User: The target is Peptidase M15 from Synergistaceae.

Target sequence: MRLNDFQITPNFNLREFQCPCCHAVVLHRRLAAAMQRLRGLCACPLVVTSGYRCAPHNAAVGGAANSFHRRGLAADVAVPAGSQSLFREMAKEAGFARTIAYPERSFVHLEVSDE

Starting nanobody, numbered sequentially: QVQLQESGGGVVGPGGSLRLACAFSGRTSSILVVAWFRQTPGEERDFVAAINWSGSSTSYGDFVEGRFTITRDNAKNTVNLQMNFLKPEDTADYYCAAIAYDSSDLLEVYWGQGTQVTVSS

Predicted complex (target, then binder):
């Protein structure tokens, strides 16, 4: 059993949001709730490719110093390029405040508000 | 600002029973999940059991095989681990943990101090 191996919503384990370099995790309640709503709307598993990033990891991957990934307010989800437009509509319905499509890298970046 | 205190550890013979309790105080309304882990010296913590705060969902580690039961006691504000048919392999420090949102709505894991269970032949 790993340190972060806890189901925190019906479909998401805390481990899915941990930083890959140090295994630390920061997760905001709004992000967890929005992810669970999005999972319900999509009716298929979601693969979180990036959640929390510690400061060294965020810098190493080229993230902005004020990235919402550093605050537990953002997640990247694997989505094939052809599905990203519909996925982003579902994300808005789930309550994400901002989405950014990356069709060439097959993921969508999702943010909840910090308010 | 969730505080945890374990109790109920001790020494028991093989086949015996113990009941561990984890008492919660502070911001208990923010708790999502409570779990028990155990640890022997030099090893990683092993998952024993978990219960969500409503008490509607439980899970157990494979080695438990029906011998332990996790329950929530709303009146005492505790989560209990009933351990039956204890084996020497169950000897360990037992820790409760709570997964809860802190005052900034950030998820944190809170650990107790641990309670020793010794099963001696």
């Amino acid at each position: 059993m790993r340190l972060n191996d806890f189901q925190i919503t019906p479909n998401f384990n805390l481990r899915e949001f941990q930083c890959p370099c140090c295994h630390a995790v920061v997760l905001h309640r709004r992000l967890a709730a929005a992810m669970q709503r999005l999972r319900g709307l999509c009716a298929c598993p979601l693969v979180v490719t990036s959640g929390y990033r510690c400061a060294p990891h965020n810098a190493a991957v080229g993230g902005a110093a004020n990235s919402f990934h550093r605050r537990g307010l953002a997640a990247d989800v694997a989505v094939p390029a052809g599905s990203q437009s519909l996925f982003r509509e579902m994300a808005k319905e789930a309550g994400f405040a901002r989405t950014i499509a990356y069709p060439e890298r097959s993921f969508v970046h999702l943010e909840v508000s910090d308010e | 600002q969730v505080q945890l205190q374990e109790s109920g550890g001790g020494v028991v013979g093989p086949g015996g029973s113990l009941r561990l309790a984890c008492a919660f105080s502070g911001r208990t309304s923010s708790i999502l999940v409570v779990a028990w882990f155990r640890q022997t010296p030099g090893e990683e913590r092993d998952f024993v059991a978990a219960i969500n705060w409503s008490g509607s969902s439980t899970s157990y580690g494979d080695f438990v095989e029906g011998r332990f039961t996790i329950t929530r006691d709303n009146a005492k504000n505790t989560v209990n681990l009933q351990m039956n048919f204890l084996k020497p392999e169950d000897t360990a420090d037992y820790y409760c943990a709570a997964i809860a949102y802190d005052s900034s709505d950030l998820l944190e894991v809170y650990w107790g101090q641990g309670t020793q269970v010794t099963v001696s032949s």

Model: All structures and binding changes here are a computational model's predictions, not observations.

User: The first trial is S104N/L107W, in the binder's CDR3. Ser104 grazes target His28, while Leu107 packs against target Leu14 and pairs backbones with Leu27. Would binding be unaffected?

Model: No, predicted binding drops sharply, and no reliable pose emerges. Tryptophan may be too bulky for the leucine's place, though Asn104 could share the blame. The starting design remains the template.

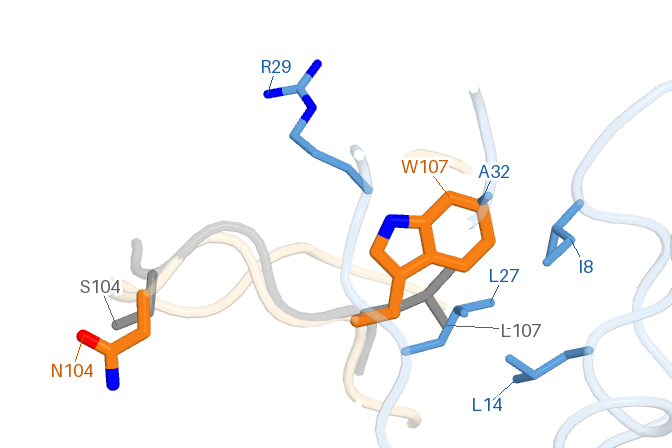
L107W/S104N near target Leu14, Leu27 and Arg29, with old side chains gray, new ones orange and target residues blue. The close-ups each come from a single predicted structure, whose polar contacts are dashed; the text goes by what most predictions agree on, which may be fewer bonds.

User: Next is S104Y/D105T. Binder Asp105 lies against target His28 and Arg29, making a salt bridge and a backbone hydrogen bond with the arginine. Could this weaken the interaction?

Model: Yes, a large loss is predicted, with no dependable pose. A large ring beside a branched threonine may not suit this stretch of loop.

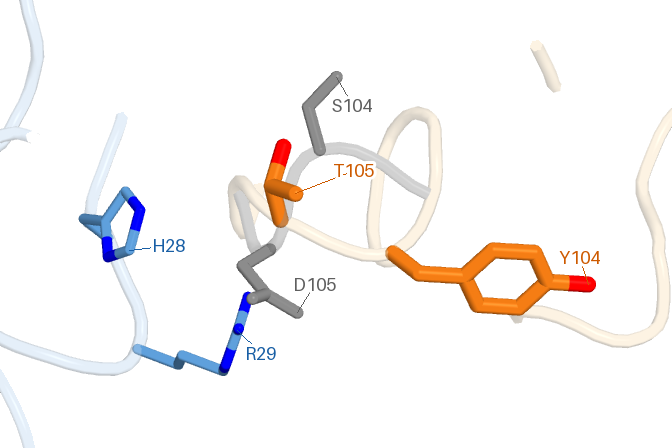
D105T/S104Y beside target His28 and Arg29.

User: D105G/V109R changes the same aspartate, plus CDR3 Val109, which has no steady target contact. What is the expected outcome?

Model: Binding likely improves, and this becomes the template. Gly105 gives up the salt bridge but keeps the backbone bond to target Arg29. Arg109 packs against target Leu3 and hydrogen-bonds to its backbone and to Asn4. That new anchor plausibly outweighs the lost bridge, although glycine's flexibility may also help.

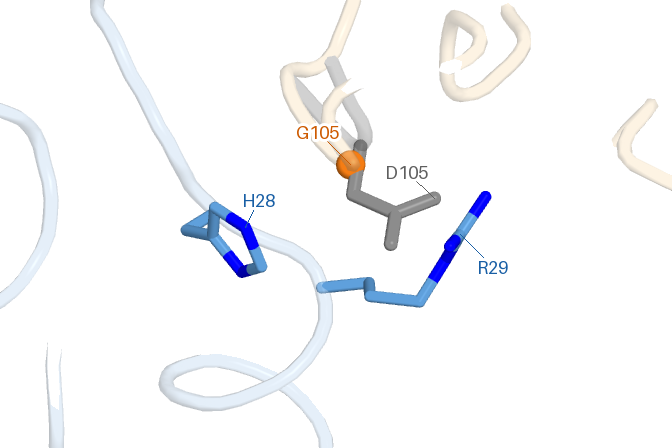
D105G beside target His28 and Arg29.

User: In L32A/I99Q, CDR1 Leu32 brushes target Ile8, and CDR3 Ile99 packs against target Phe6. Would binding stay the same?

Model: No, it is predicted to rise, so both substitutions join the template. Ala32 and Gln99 keep much the same contacts. Elsewhere, binder Val33 gains contact with target Ile8, Phe37 with Phe6, and Asp46 with Arg2. The nanobody may settle more closely, but neither substitution can be credited alone.

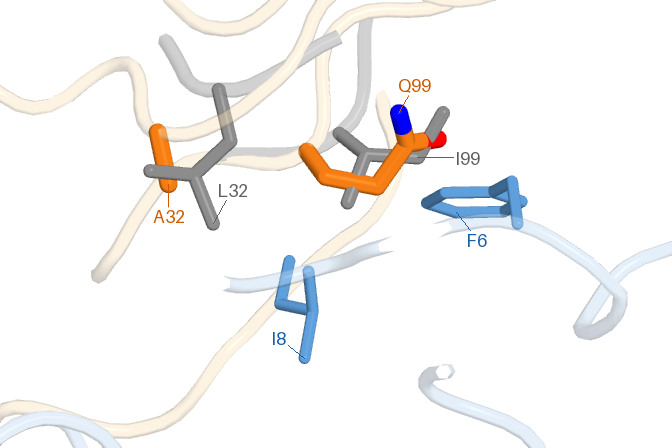
I99Q/L32A near target Phe6 and Ile8.

User: Could V33L/R109I weaken binding? CDR1 Val33 touches target Phe6 and Ile8, and Arg109 holds target Leu3 and Asn4.

Model: Yes, the predicted loss is large. Leu33 contacts only Phe6, and Ile109 touches Leu3 without the hydrogen bonds, which its hydrocarbon side chain cannot make. Binder Phe37 also leaves target Phe6, and Asp46 loses its salt bridge to target Arg2, suggesting wider loosening.

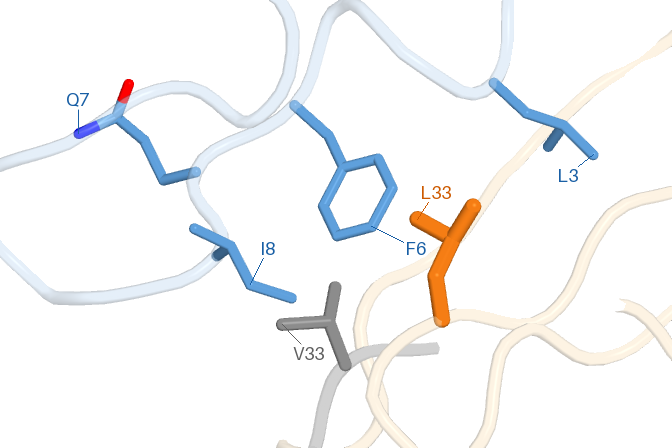
V33L near target Phe6, Gln7 and Ile8.

User: What is expected of L106T/R109Q? Binder Leu106 rests on target His28, and Arg109 hydrogen-bonds to target Leu3 and Asn4.

Model: Binding is likely much poorer, and the pose is uncertain. Threonine offers less nonpolar surface to the histidine ring, and glutamine may lack arginine's reach.

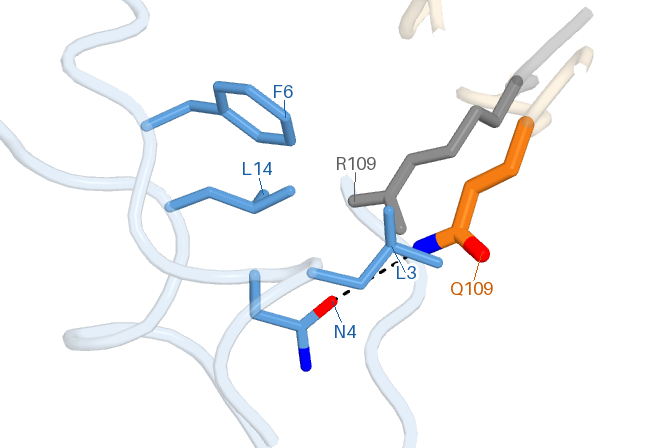
R109Q near target Leu3, Asn4 and Phe6.

User: Would S104R/R109K leave binding unaffected? Binder Ser104 now has a backbone hydrogen bond to target His28, and Arg109 engages Leu3 and Asn4.

Model: No, predicted binding falls steeply. Arg104 keeps its bond. Lys109 still bonds to the Leu3 backbone but loses the packing and the Asn4 bond. Binder Ala35 gains target Phe6, while Asp46 loses Arg2 and Leu107 loses Ile8. Positive charge alone seems unable to replace arginine's broad guanidinium group, though Arg104 may contribute to the loss.

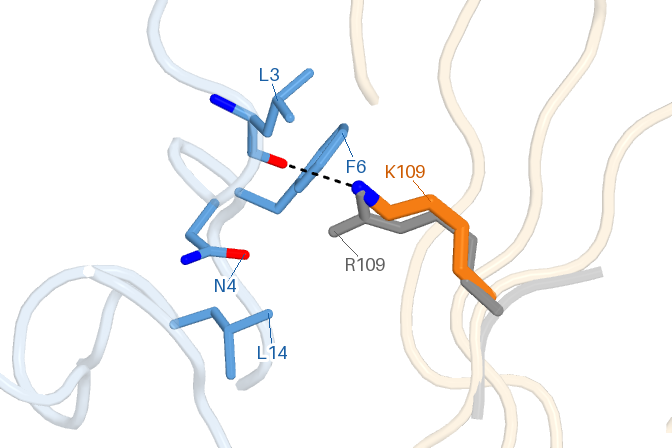
R109K near target Leu3, Asn4 and Phe6.

User: Y101Q/R109I replaces CDR3 Tyr101, which packs against target Arg29, and the arginine that holds Leu3 and Asn4. Could it weaken the interaction?

Model: Yes, probably severely, with no trustworthy pose. It removes both a ring that suits arginine's flat, charged end and the hydrogen-bond donors at binder position 109.

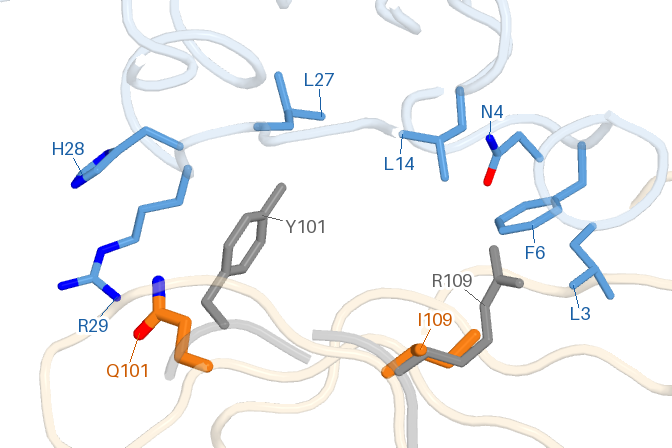
R109I/Y101Q overlaid on the template's pose, near target Leu3, Asn4 and Arg29.

User: How should L106N/L107V fare? Binder Leu106 lies on target His28. Leu107 now touches target Ile8, Leu14 and Leu27, and pairs backbones with Leu27.

Model: It likely binds far less well, and the model finds no convincing pose. Asparagine is polar and valine is shorter, so both may cover this surface poorly.

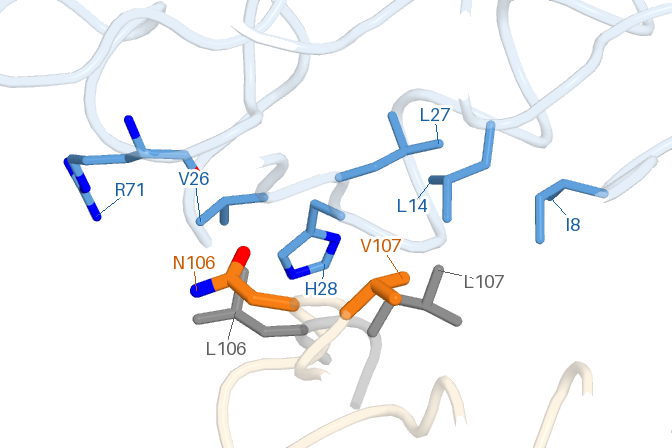
L107V/L106N near target Ile8, Leu14, Leu27 and His28.

User: Is binding unchanged by V33I/Y101A? Binder Val33 sits against target Phe6 and Ile8, and Tyr101 against Arg29.

Model: No, a large drop is predicted, without a settled pose. Alanine leaves almost nothing to meet Arg29, and isoleucine's extra carbon may crowd the valine's site.

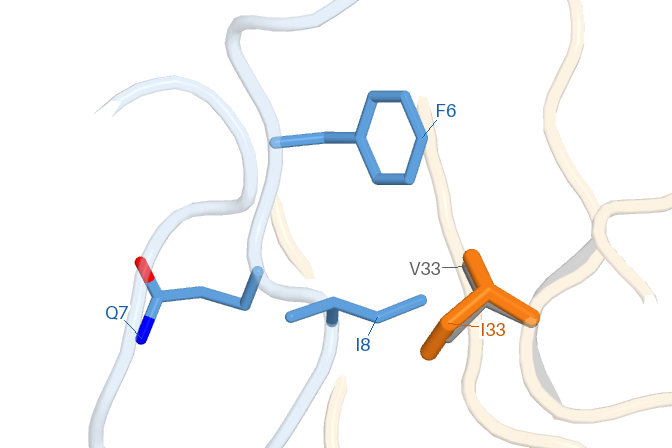
V33I overlaid on the template's pose, near target Phe6 and Ile8.

User: Could A32L/L106V weaken binding? Binder Ala32 only skims target Ile8, and Leu106 packs on His28.

Model: Yes, it likely weakens it. The restored Leu32 packs against Ile8, but binder Val33 loses that contact, and Val106 merely brushes target Val26, Leu27 and His28. Binder Ala35 gains Phe6, while Asp46 loses Arg2. Valine seems too short, and Leu32 may displace its neighbor rather than add packing.

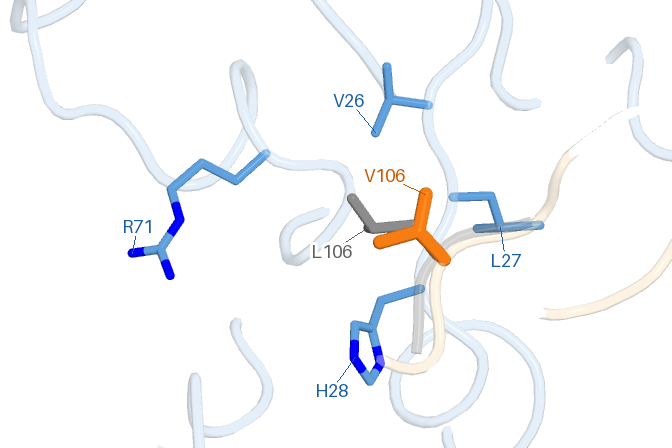
L106V near target Val26, Leu27 and His28.

User: What is the outlook for V33I/Y101N, again replacing the binder's valine at target Phe6 and Ile8 and its tyrosine at Arg29?

Model: Binding is likely much impaired, with no reliable pose. Asparagine's small amide probably cannot stand in for the ring, but Ile33 is present again, so the cause stays ambiguous.

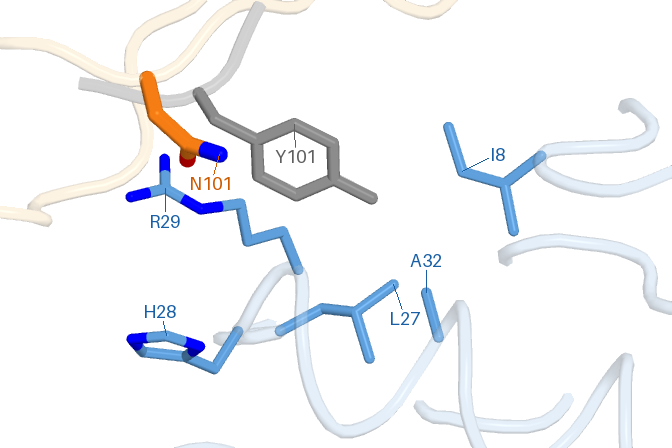
Y101N overlaid on the template's pose, near target His28 and Arg29.

User: Would Q99K/Y101F leave binding as it is? Binder Gln99 contacts target Phe6, and Tyr101 contacts Arg29.

Model: No, predicted binding declines sharply. Lys99 touches target Phe6 and Leu14, and Phe101 touches His28 and Arg29. However, binder Arg27 comes close to the like-charged Arg29, Asp46 loses Arg2, and Ala32 takes over Ile8 from Val33. Lysine's charge may be unwelcome among nonpolar residues, or the tyrosine hydroxyl may matter.

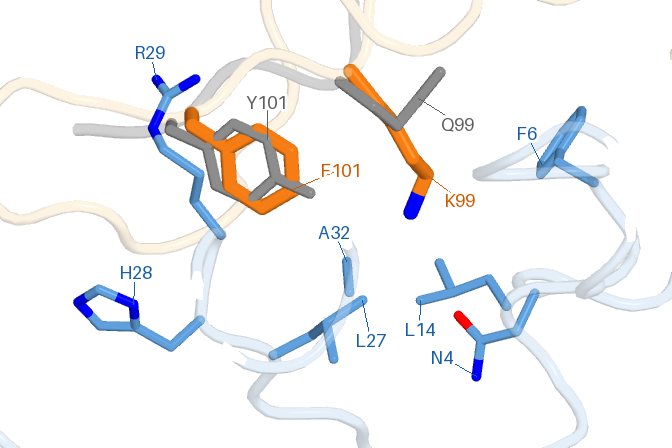
Y101F/Q99K near target Phe6, Leu14, His28 and Arg29.

User: Could Y101H/L106M weaken the interaction? These binder residues pack against target Arg29 and His28, respectively.

Model: Yes, heavily according to the prediction, and the pose is unresolved. Histidine's smaller ring and methionine's flexible chain may fit less snugly.

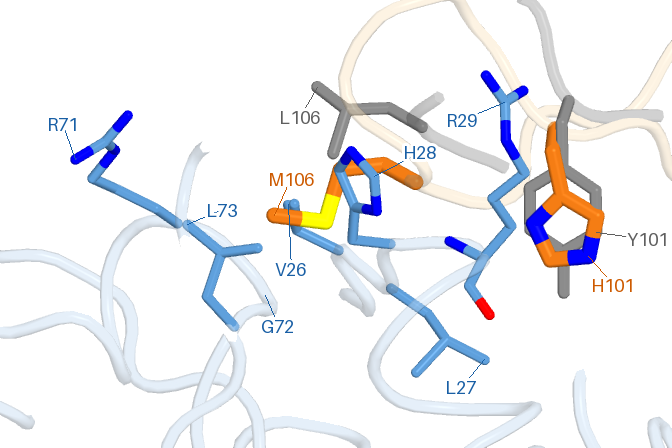
L106M/Y101H overlaid on the template's pose, near target His28 and Arg29.

User: What is expected from V33E/L107M? Binder Val33 touches target Phe6 and Ile8, and Leu107 touches Ile8, Leu14 and Leu27.

Model: Binding is likely far weaker, and the pose shifts. Both new residues lose Ile8 while keeping their other contacts. Binder Gln99 gains target Leu14, but Phe47 loses Phe6 and Asp46 loses Arg2. Glutamate's charge probably suits this nonpolar patch poorly, and methionine may not reproduce leucine's branched fit.

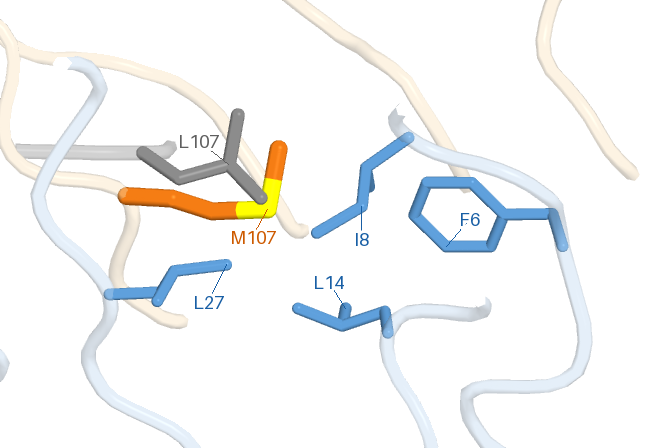
L107M near target Ile8, Leu14 and Leu27.

User: Would binding be unaffected by Q99L/Y101R, which replaces the binder's glutamine on target Phe6 and its tyrosine on Arg29?

Model: No, it is predicted to drop greatly, with no credible pose. Arg101 could repel Arg29, and the effect of Leu99 cannot be separated out.

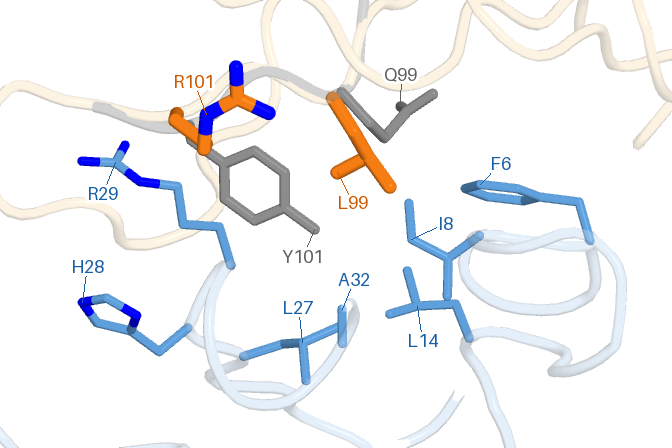
Y101R/Q99L overlaid on the template's pose, near target Phe6 and Arg29.

User: Could L106V/R109I weaken binding? Binder Leu106 meets target His28, and Arg109 meets Leu3 and Asn4.

Model: Yes, the modelled loss is large and no firm pose appears. Val106 came with a milder loss when paired with Leu32, which hints that removing arginine's hydrogen bonds adds to the damage.

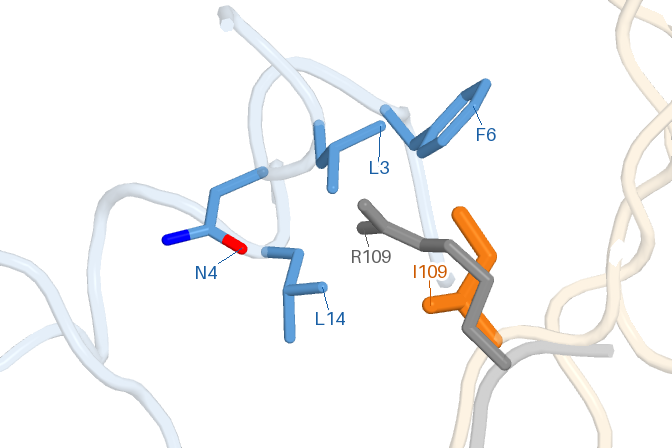
R109I near target Leu3, Asn4 and Phe6.

User: How should A32D/S57G compare with the template? Binder Ala32 lightly touches target Ile8, and CDR2 Ser57 lightly touches target Pro10.

Model: It likely binds much more weakly. Asp32 still grazes Ile8, and Gly57 has no steady contact. Binder Glu44 gains target Met1 and Arg109 gains Phe6, but Val33 and Leu107 both lose Ile8, and Asp46 packs less against Arg2. A charge beside Ile8 may disturb the patch, though these contacts do not fully explain so large a loss.

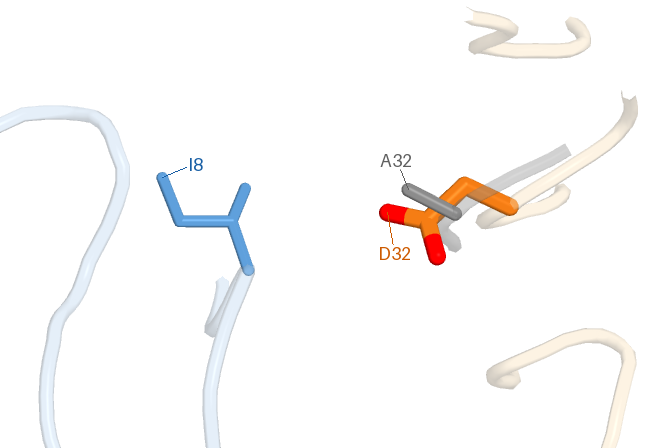
A32D beside target Ile8.

User: Which design is best overall, and what does this target want?

Model: The best carries L32A/I99Q/D105G/V109R. It has a confidently modelled interface and is predicted to bind far better than the starting design.

Final sequence: QVQLQESGGGVVGPGGSLRLACAFSGRTSSIAVVAWFRQTPGEERDFVAAINWSGSSTSYGDFVEGRFTITRDNAKNTVNLQMNFLKPEDTADYYCAAQAYDSSGLLERYWGQGTQVTVSS

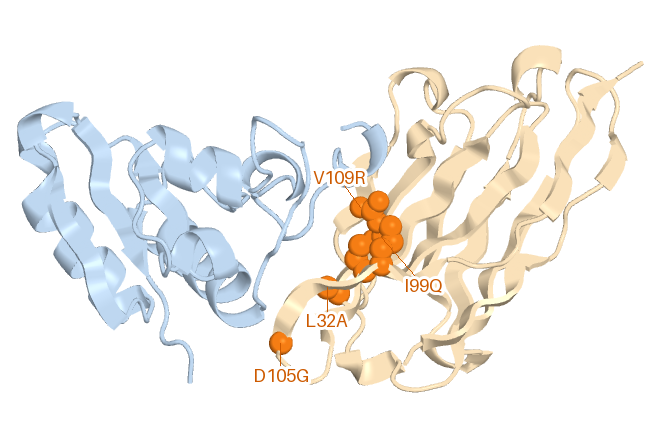
The final complex, with the target pale blue, the binder pale orange and side chains that differ from the start as orange spheres.

The predictions favor close, uncharged packing around target Phe6, supplied by binder Val33, Phe37, Phe47, Ala50 and Gln99, with a small residue at 32. In CDR3, they favor Leu107 against target Ile8, Leu14 and Leu27, Leu106 on His28, and Tyr101 on Arg29. Backbone hydrogen bonds from binder Ser104, Gly105 and Leu107 fasten that loop to target residues 27 to 29, and a salt bridge from position 105 appears dispensable.

Near the target's N-terminus, they favor binder Arg109 bonding to Leu3 and Asn4, Trp111 packing on Leu3, and Asp46 pairing with Arg2. They disfavor charges at binder positions 32, 33 and 99, reshaping either CDR3 leucine, and replacing Tyr101 or Arg109, even with similar residues. Because every trial pairs two substitutions, each single-position preference remains an inference.